The target is a DUF4375 domain-containing protein from Pseudomonadaceae: MSTKIALQGEANDEIGSDSPFLKYRSILVNEGYSSARSLQDFALSCYNGSLGQFQGSSIRNFDSNHFEIFLELVNSYYHQGESDPHLLTVGAAIWANRLERGRKLLAEIARHRAIKPSDYEDGDESEYRQQMDWLERECEMMRAKGWID

The starting design is a 92-residue minibinder: GSLTFEDVAAILRDAGLPPEAPPVERFRRYVEPSDDLLEKAGRGEKINAPPDIRSLALSALEAIADELAERGVSPESKASRLVLRLRRRISQ

Structure prediction before any mutation:
Amino acid sequence: MSTKIALQGEANDEIGSDSPFLKYRSILVNEGYSSARSLQDFALSCYNGSLGQFQGSSIRNFDSNHFEIFLELVNSYYHQGESDPHLLTVGAAIWANRLERGRKLLAEIARHRAIKPSDYEDGDESEYRQQMDWLERECEMMRAKGWID
Amino acid sequence: GSLTFEDVAAILRDAGLPPEAPPVERFRRYVEPSDDLLEKAGRGEKINAPPDIRSLALSALEAIADELAERGVSPESKASRLVLRLRRRISQ
């Protein structure tokens, strides 16, 4: 029986081979447009509900193609859940991308803060402060989402 | 003053980031079809572009900012300041 189980492992090892998380990986990991980000929110929330939040109102913003993708993801998650290895890798990749954006923003803040305000754009200290304020607001938003500690 | 993609591209090129660089090409792709997005951002006016277009333009500008930083371009440079200003204005 153990040898037969190992020989049957090809079928069992192919769990998720038809996964929409694999089929649509580029949209879920690489694309930045609004519908892609909404699908990414859904995938991340399935991966770890503490890390992702999907807003149901996003569904009305999908065109027919992205709505069909969304339904494929929902159906796959319902039937396979966390047994799908492509959900796990996609979820981890989405989260890694968000953490990297947070790290880059912190580095950008540090670089901007190191500029002497009187040296900024011919001494335009008002512009310096507006840029700094915007960067700090972006940081607050990312921290609220958990992307920055 | 009317800000065009060609104006942005020239400033980036002067900083050492050519228009053929992938994030610059992506930025061009997203702003050229948009109804006056760059002109309004340059003047600080309200931008009516759809959220998808604004998100894509912002993503490309973030990548451009990353590339400038990796190349050692000063945050005080004309290129770095322009990119940050556009990100701020397009995000609003």

The site is mostly helical. The binder's helix 5 lies against the target's Gln130, Gln131, Trp134 and Leu135, with arginines reaching the target's Glu108, Glu121 and Glu127. The preceding binder loop meets the target's Arg111 and Ile115, and helix 4 meets the target's Tyr33, Ser34, Arg101 and Lys104. All structures and binding effects here are computed, not measured. Each variant is compared with the parent, the best design so far.

The R88A variant is predicted to reduce binding. The binder's Arg88 forms a salt bridge with the target's Glu127, hydrogen-bonds to Gln130 and Gln131, and rests against Trp134. Alanine keeps only the tryptophan contact, probably because it lacks both the reach and the polar tip.

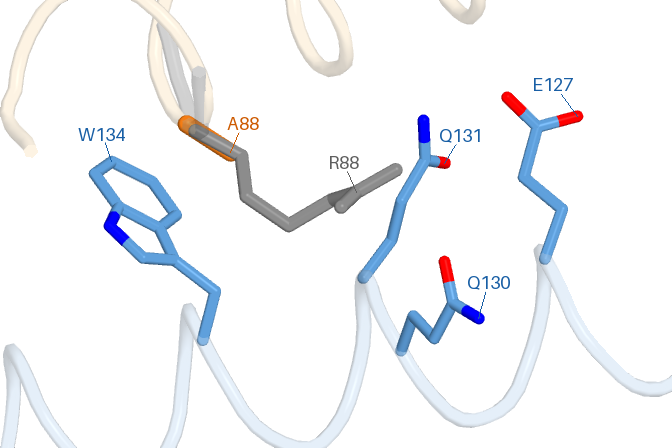
R88A beside the target's Glu127, Gln130, Gln131 and Trp134, with the old side chain gray, the new one orange and target residues blue. These views use one predicted model apiece and draw its polar contacts as dashes; the discussion ignores those that don't recur across predictions.

With L84T, R85T and R88L, the binder falls far below the parent in predicted binding. In the parent, Leu84 nestles against the target's Gln131, Trp134 and Leu135, while Arg85 pairs with the target's Glu121 and Glu127. The variant has no reliable placement, so its contacts are unknown, but shortening the leucine and removing both charges plausibly costs packing and attraction together.

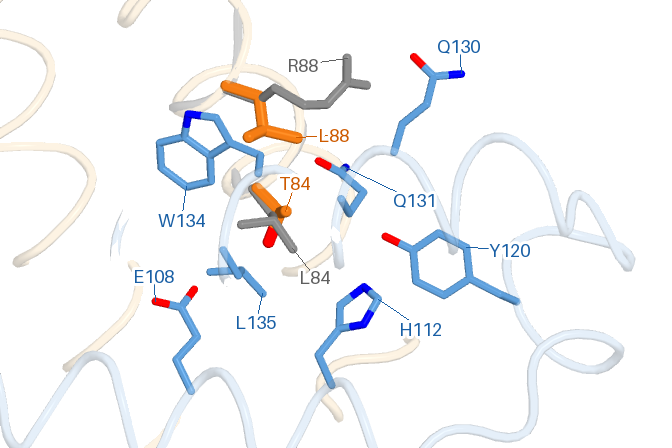
R88L and L84T overlaid on the parent's pose, near the target's Gln130, Gln131, Trp134 and Leu135.

Introducing L84N, R88M and S91M sharply lowers predicted affinity, and the binding geometry becomes uncertain. Asparagine puts a polar amide where leucine met a largely hydrophobic surface. The methionines cannot reproduce the hydrogen bonds of Arg88, or the one from Ser91 to the target's Trp134. Any of these could contribute.

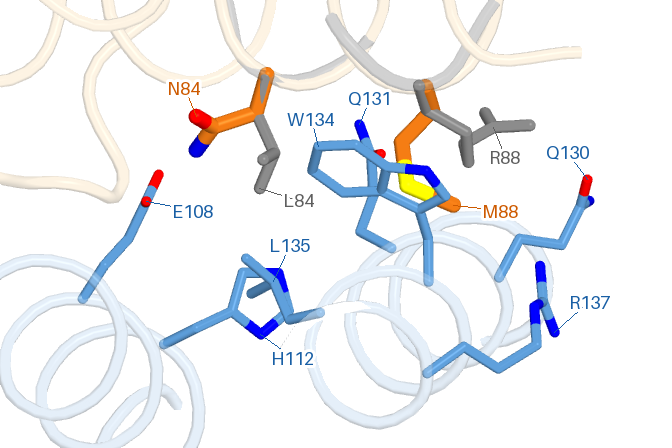
R88M and L84N overlaid on the parent's pose, near the target's Gln130, Gln131, Trp134 and Leu135.

Here is what S55Y, P75F and R87K do to this binder: they cut its predicted affinity steeply, leaving no dependable model of the complex. In the parent, Ser55 grazes the target's Gly32, Pro75 fits against the target's Arg111 and Ile115, and Arg87 pairs with the target's Glu108 while lying on Trp134. The new rings may crowd the interface, and lysine keeps the charge but lacks arginine's flat end.

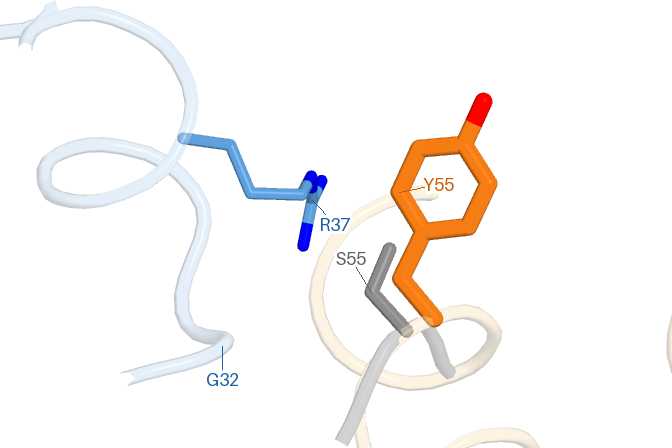
S55Y near the target's Gly32 and Arg37.

Once P51R, E62N and Q92E are made, the modelled interaction is strengthened. None of the new residues touches the target steadily, and position 62 gives up a salt bridge with the target's Arg101. Meanwhile, the target's Glu127 gains the binder's Arg81 as a partner and loses Arg88. These contacts do not explain the gain. All three replacements pass into the new parent.

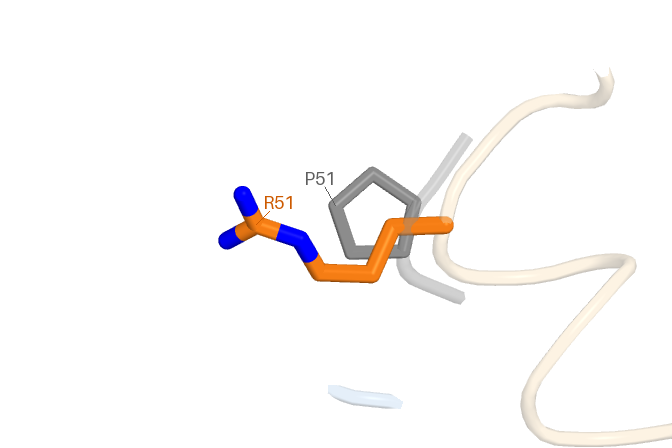
P51R, with no target residue close enough to draw.

Relative to this parent, R85Q with S91G greatly weakens the predicted association, and no trustworthy pose emerges. Glutamine cannot replace Arg85's salt bridge to the target's Glu127. Glycine removes the hydroxyl that Ser91 offers the target's Trp134 and may also loosen the helix.

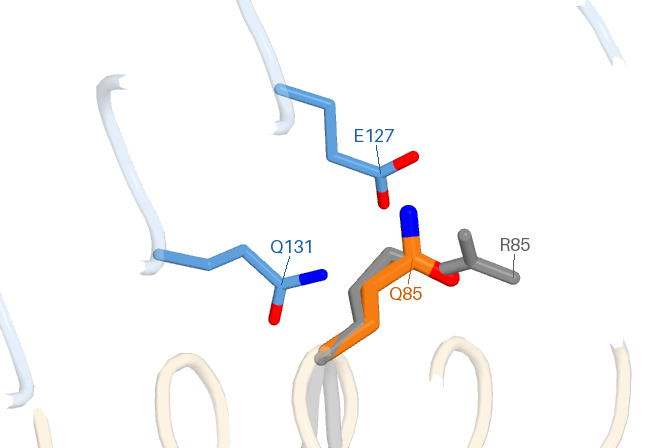
R85Q overlaid on the parent's pose, near the target's Glu127 and Gln131.

The R81F variant is expected to reduce binding greatly. Like the arginine, phenylalanine lies against the target's Tyr120 and Glu121, but the salt bridges to Glu121 and Glu127 disappear. The binder's Arg85, Arg88 and Arg89 form new bridges to those glutamates without making up the loss. This acidic patch seems to prefer a flexible, positive side chain at position 81.

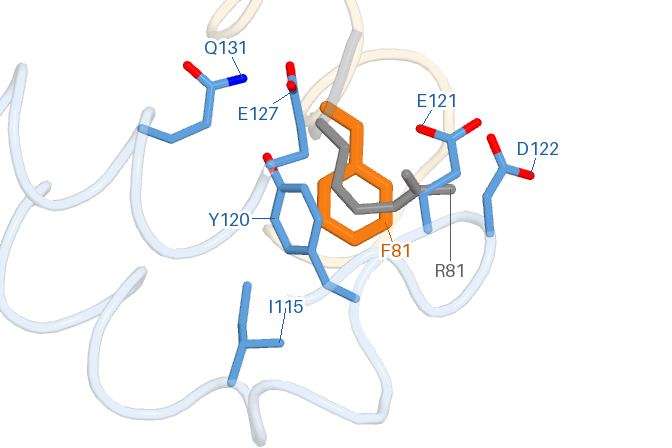
R81F among the target's Tyr120, Glu121, Asp122 and Glu127.

With D14E, the binder performs about like the parent in the prediction. This helix 1 position makes no lasting target contact with either acid. The bridge from the binder's Arg81 to the target's Glu127 also drops out, suggesting that this particular pairing is dispensable. The parent keeps Asp14.

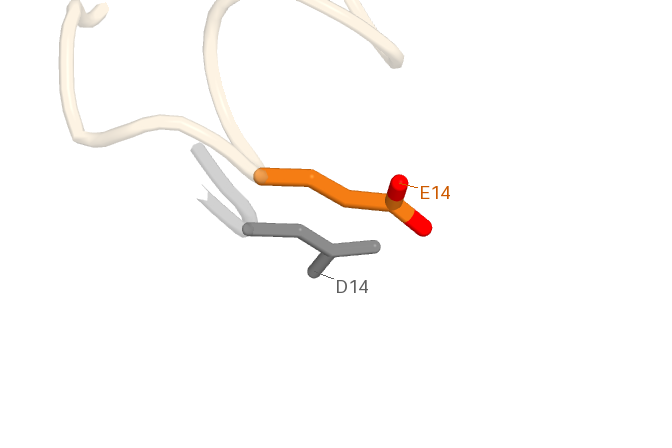
D14E, with no target residue near enough to show.

Introducing L84T, R85S and R88H lowers computed affinity by a wide margin, with no reliable binding geometry. Threonine offers less surface to the target's Trp134 and Leu135, serine cannot form Arg85's salt bridge, and histidine is shorter than arginine and mostly neutral. Their separate effects are unknown.

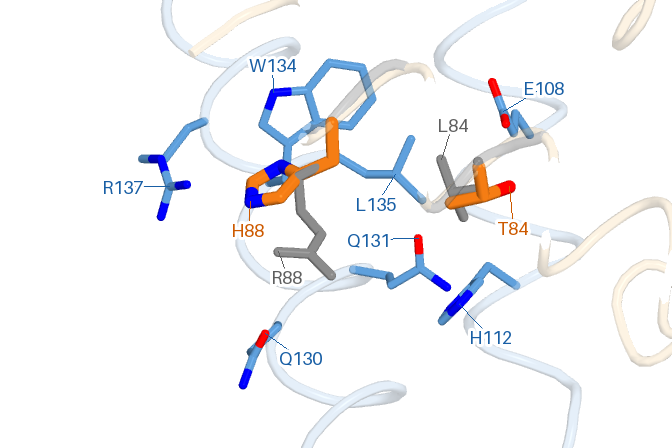
L84T and R88H overlaid on the parent's pose, near the target's Gln130, Gln131, Trp134 and Leu135.

Together, S59D and E76Q raise predicted affinity. Ser59 has no steady target contact, whereas Asp59 brushes the target's Gly32, Tyr33 and Arg37. Glu76 lies against the target's Ile115 and the like-charged Asp119, while Gln76 keeps only the isoleucine contact. Relief of repulsion is a plausible reason, as is attraction toward the target's Arg37, but neither is isolated. The Arg81 bridge to the target's Glu127 lapses again. Both replacements are carried forward.

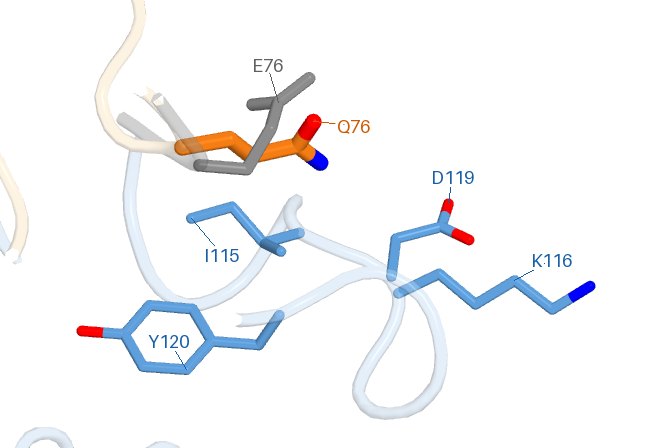
E76Q beside the target's Ile115, Lys116, Asp119 and Tyr120.

Once R51L, D52Y and L84F are made, the modelled interaction is severely undermined. Leu51 settles against the target's Ser34, which Arg51 only skims, and Tyr52 touches the target as lightly as Asp52 does. Phe84 keeps the leucine's contacts and adds the target's His112. However, the binder's Arg81 and Arg85 lose backbone hydrogen bonds to the target's Gln131, and Arg81 trades packing on the target's Glu121 for a bridge to Glu127. The larger ring may displace helix 5, though the other replacements could share the cost.

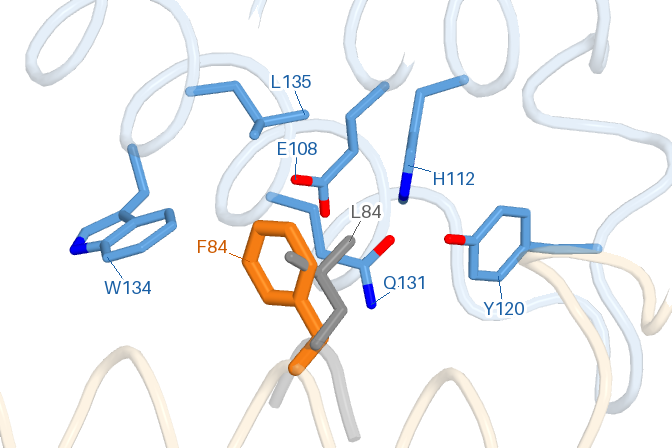
L84F among the target's His112, Gln131, Trp134 and Leu135.

Relative to the parent, D52T, Q76D and R88H weaken the predicted association drastically, and the binder's placement is unresolved. Threonine replaces a light contact with the target's Ser34 and Ser35. Aspartate returns a negative charge to the neighborhood of the target's Asp119, and histidine may not reach the target's Gln130 as Arg88 does.

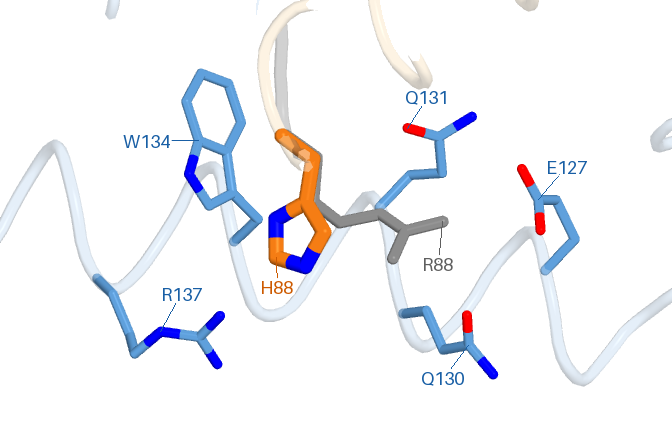
R88H overlaid on the parent's pose, near the target's Glu127, Gln130, Gln131 and Trp134.

The L56R variant is predicted to improve binding. Arginine rests on the target's Tyr33, as leucine does in the parent. Nearby, the binder's Arg51 now packs against the target's Ser34, and the binder's Ser55 hydrogen-bonds to that residue's backbone. Arginine's long, positive side chain can suit an aromatic ring and may help seat helix 4. This variant becomes the parent.

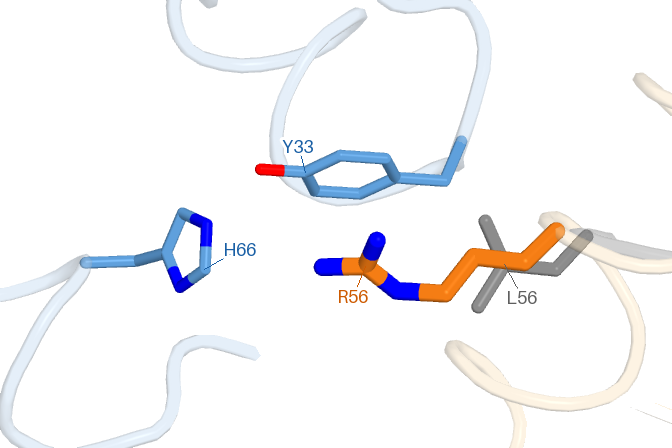
L56R beside the target's Tyr33 and His66.

With R81M, R88M and S91N, the binder badly underperforms the parent in the prediction and finds no convincing pose. The methionines keep much of arginine's length but lose its charge near the target's Glu121 and its hydrogen bond to the target's Gln130. Asparagine may fit the target's Trp134 less well than the smaller serine.

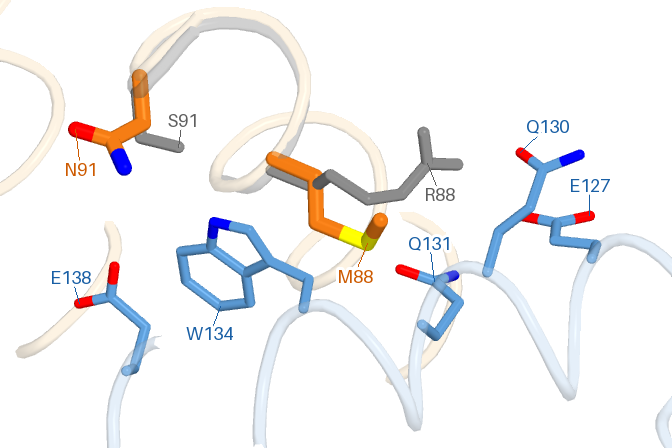
R88M and S91N overlaid on the parent's pose, near the target's Gln130, Trp134 and Glu138.

Introducing D59E, A69K and R81Q greatly lowers expected affinity, with no dependable placement. Glutamate lengthens a side chain already against the target's Gly32. Lysine brings a positive charge where Ala69 grazes the target's Arg111. Glutamine removes the charge at position 81, which fits the R81F result without proving it responsible here.

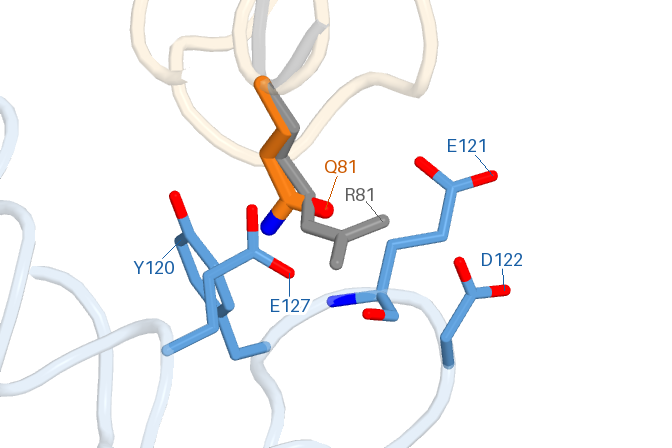
R81Q overlaid on the parent's pose, near the target's Tyr120, Glu121, Asp122 and Glu127.

On its own, R88Y causes a large drop in predicted affinity and leaves the pose uncertain. The parent's Arg88 has no salt bridge, yet it hydrogen-bonds to the target's Gln130 and lies along Trp134. A rigid ring probably cannot do both, so arginine's reach and flexibility may matter as well as its charge.

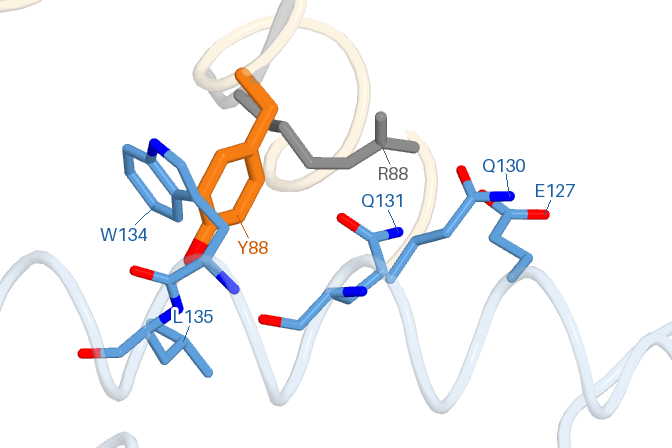
R88Y overlaid on the parent's pose, near the target's Gln130, Gln131, Trp134 and Leu135.

The best design carries P51R, L56R, S59D, E62N, E76Q and Q92E, with a confidently modelled interface and far better predicted binding than the start: GSLTFEDVAAILRDAGLPPEAPPVERFRRYVEPSDDLLEKAGRGEKINAPRDIRSRALDALNAIADELAERGVSPQSKASRLVLRLRRRISE

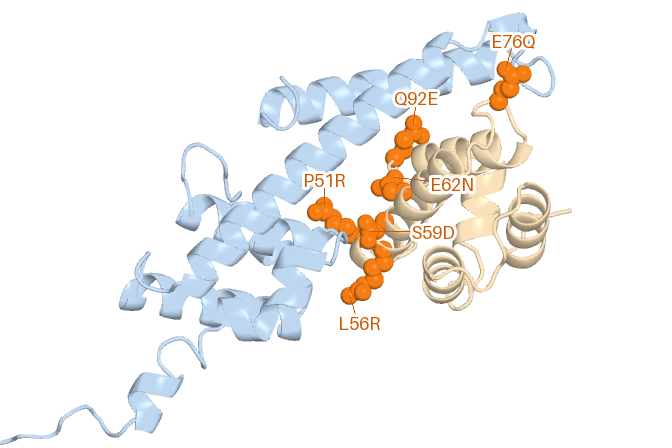
The final complex, with the target pale blue, the binder pale orange and side chains that differ from the start as orange spheres.

For this target, the predictions favor keeping the contact face of the binder's helix 5 intact. The clearest evidence is for Arg81, against the target's Tyr120 and Glu121, and Arg88, against the target's Gln130 and Trp134. Changed only in combinations, but also worth keeping, are the medium-sized hydrophobic Leu84 by the target's Trp134 and Leu135, the positive Arg85 and Arg87 facing the target's Glu127 and Glu108, and the small, polar Ser91 on the target's Trp134.

Elsewhere, the predictions favor arginine at binder position 56, on the target's Tyr33, and more tentatively aspartate at 59 and neutral glutamine at 76. The binder's Asp52 and Ser55 supply hydrogen bonds around the target's Ser34, its Asp66 pairs with the target's Lys104, and its Pro75 rests on the target's Arg111 and Ile115. The predictions argue against uncharged or aromatic replacements at 81 and 88 and, less firmly, against polar or bulkier residues at 84 and an acid near the target's Asp119.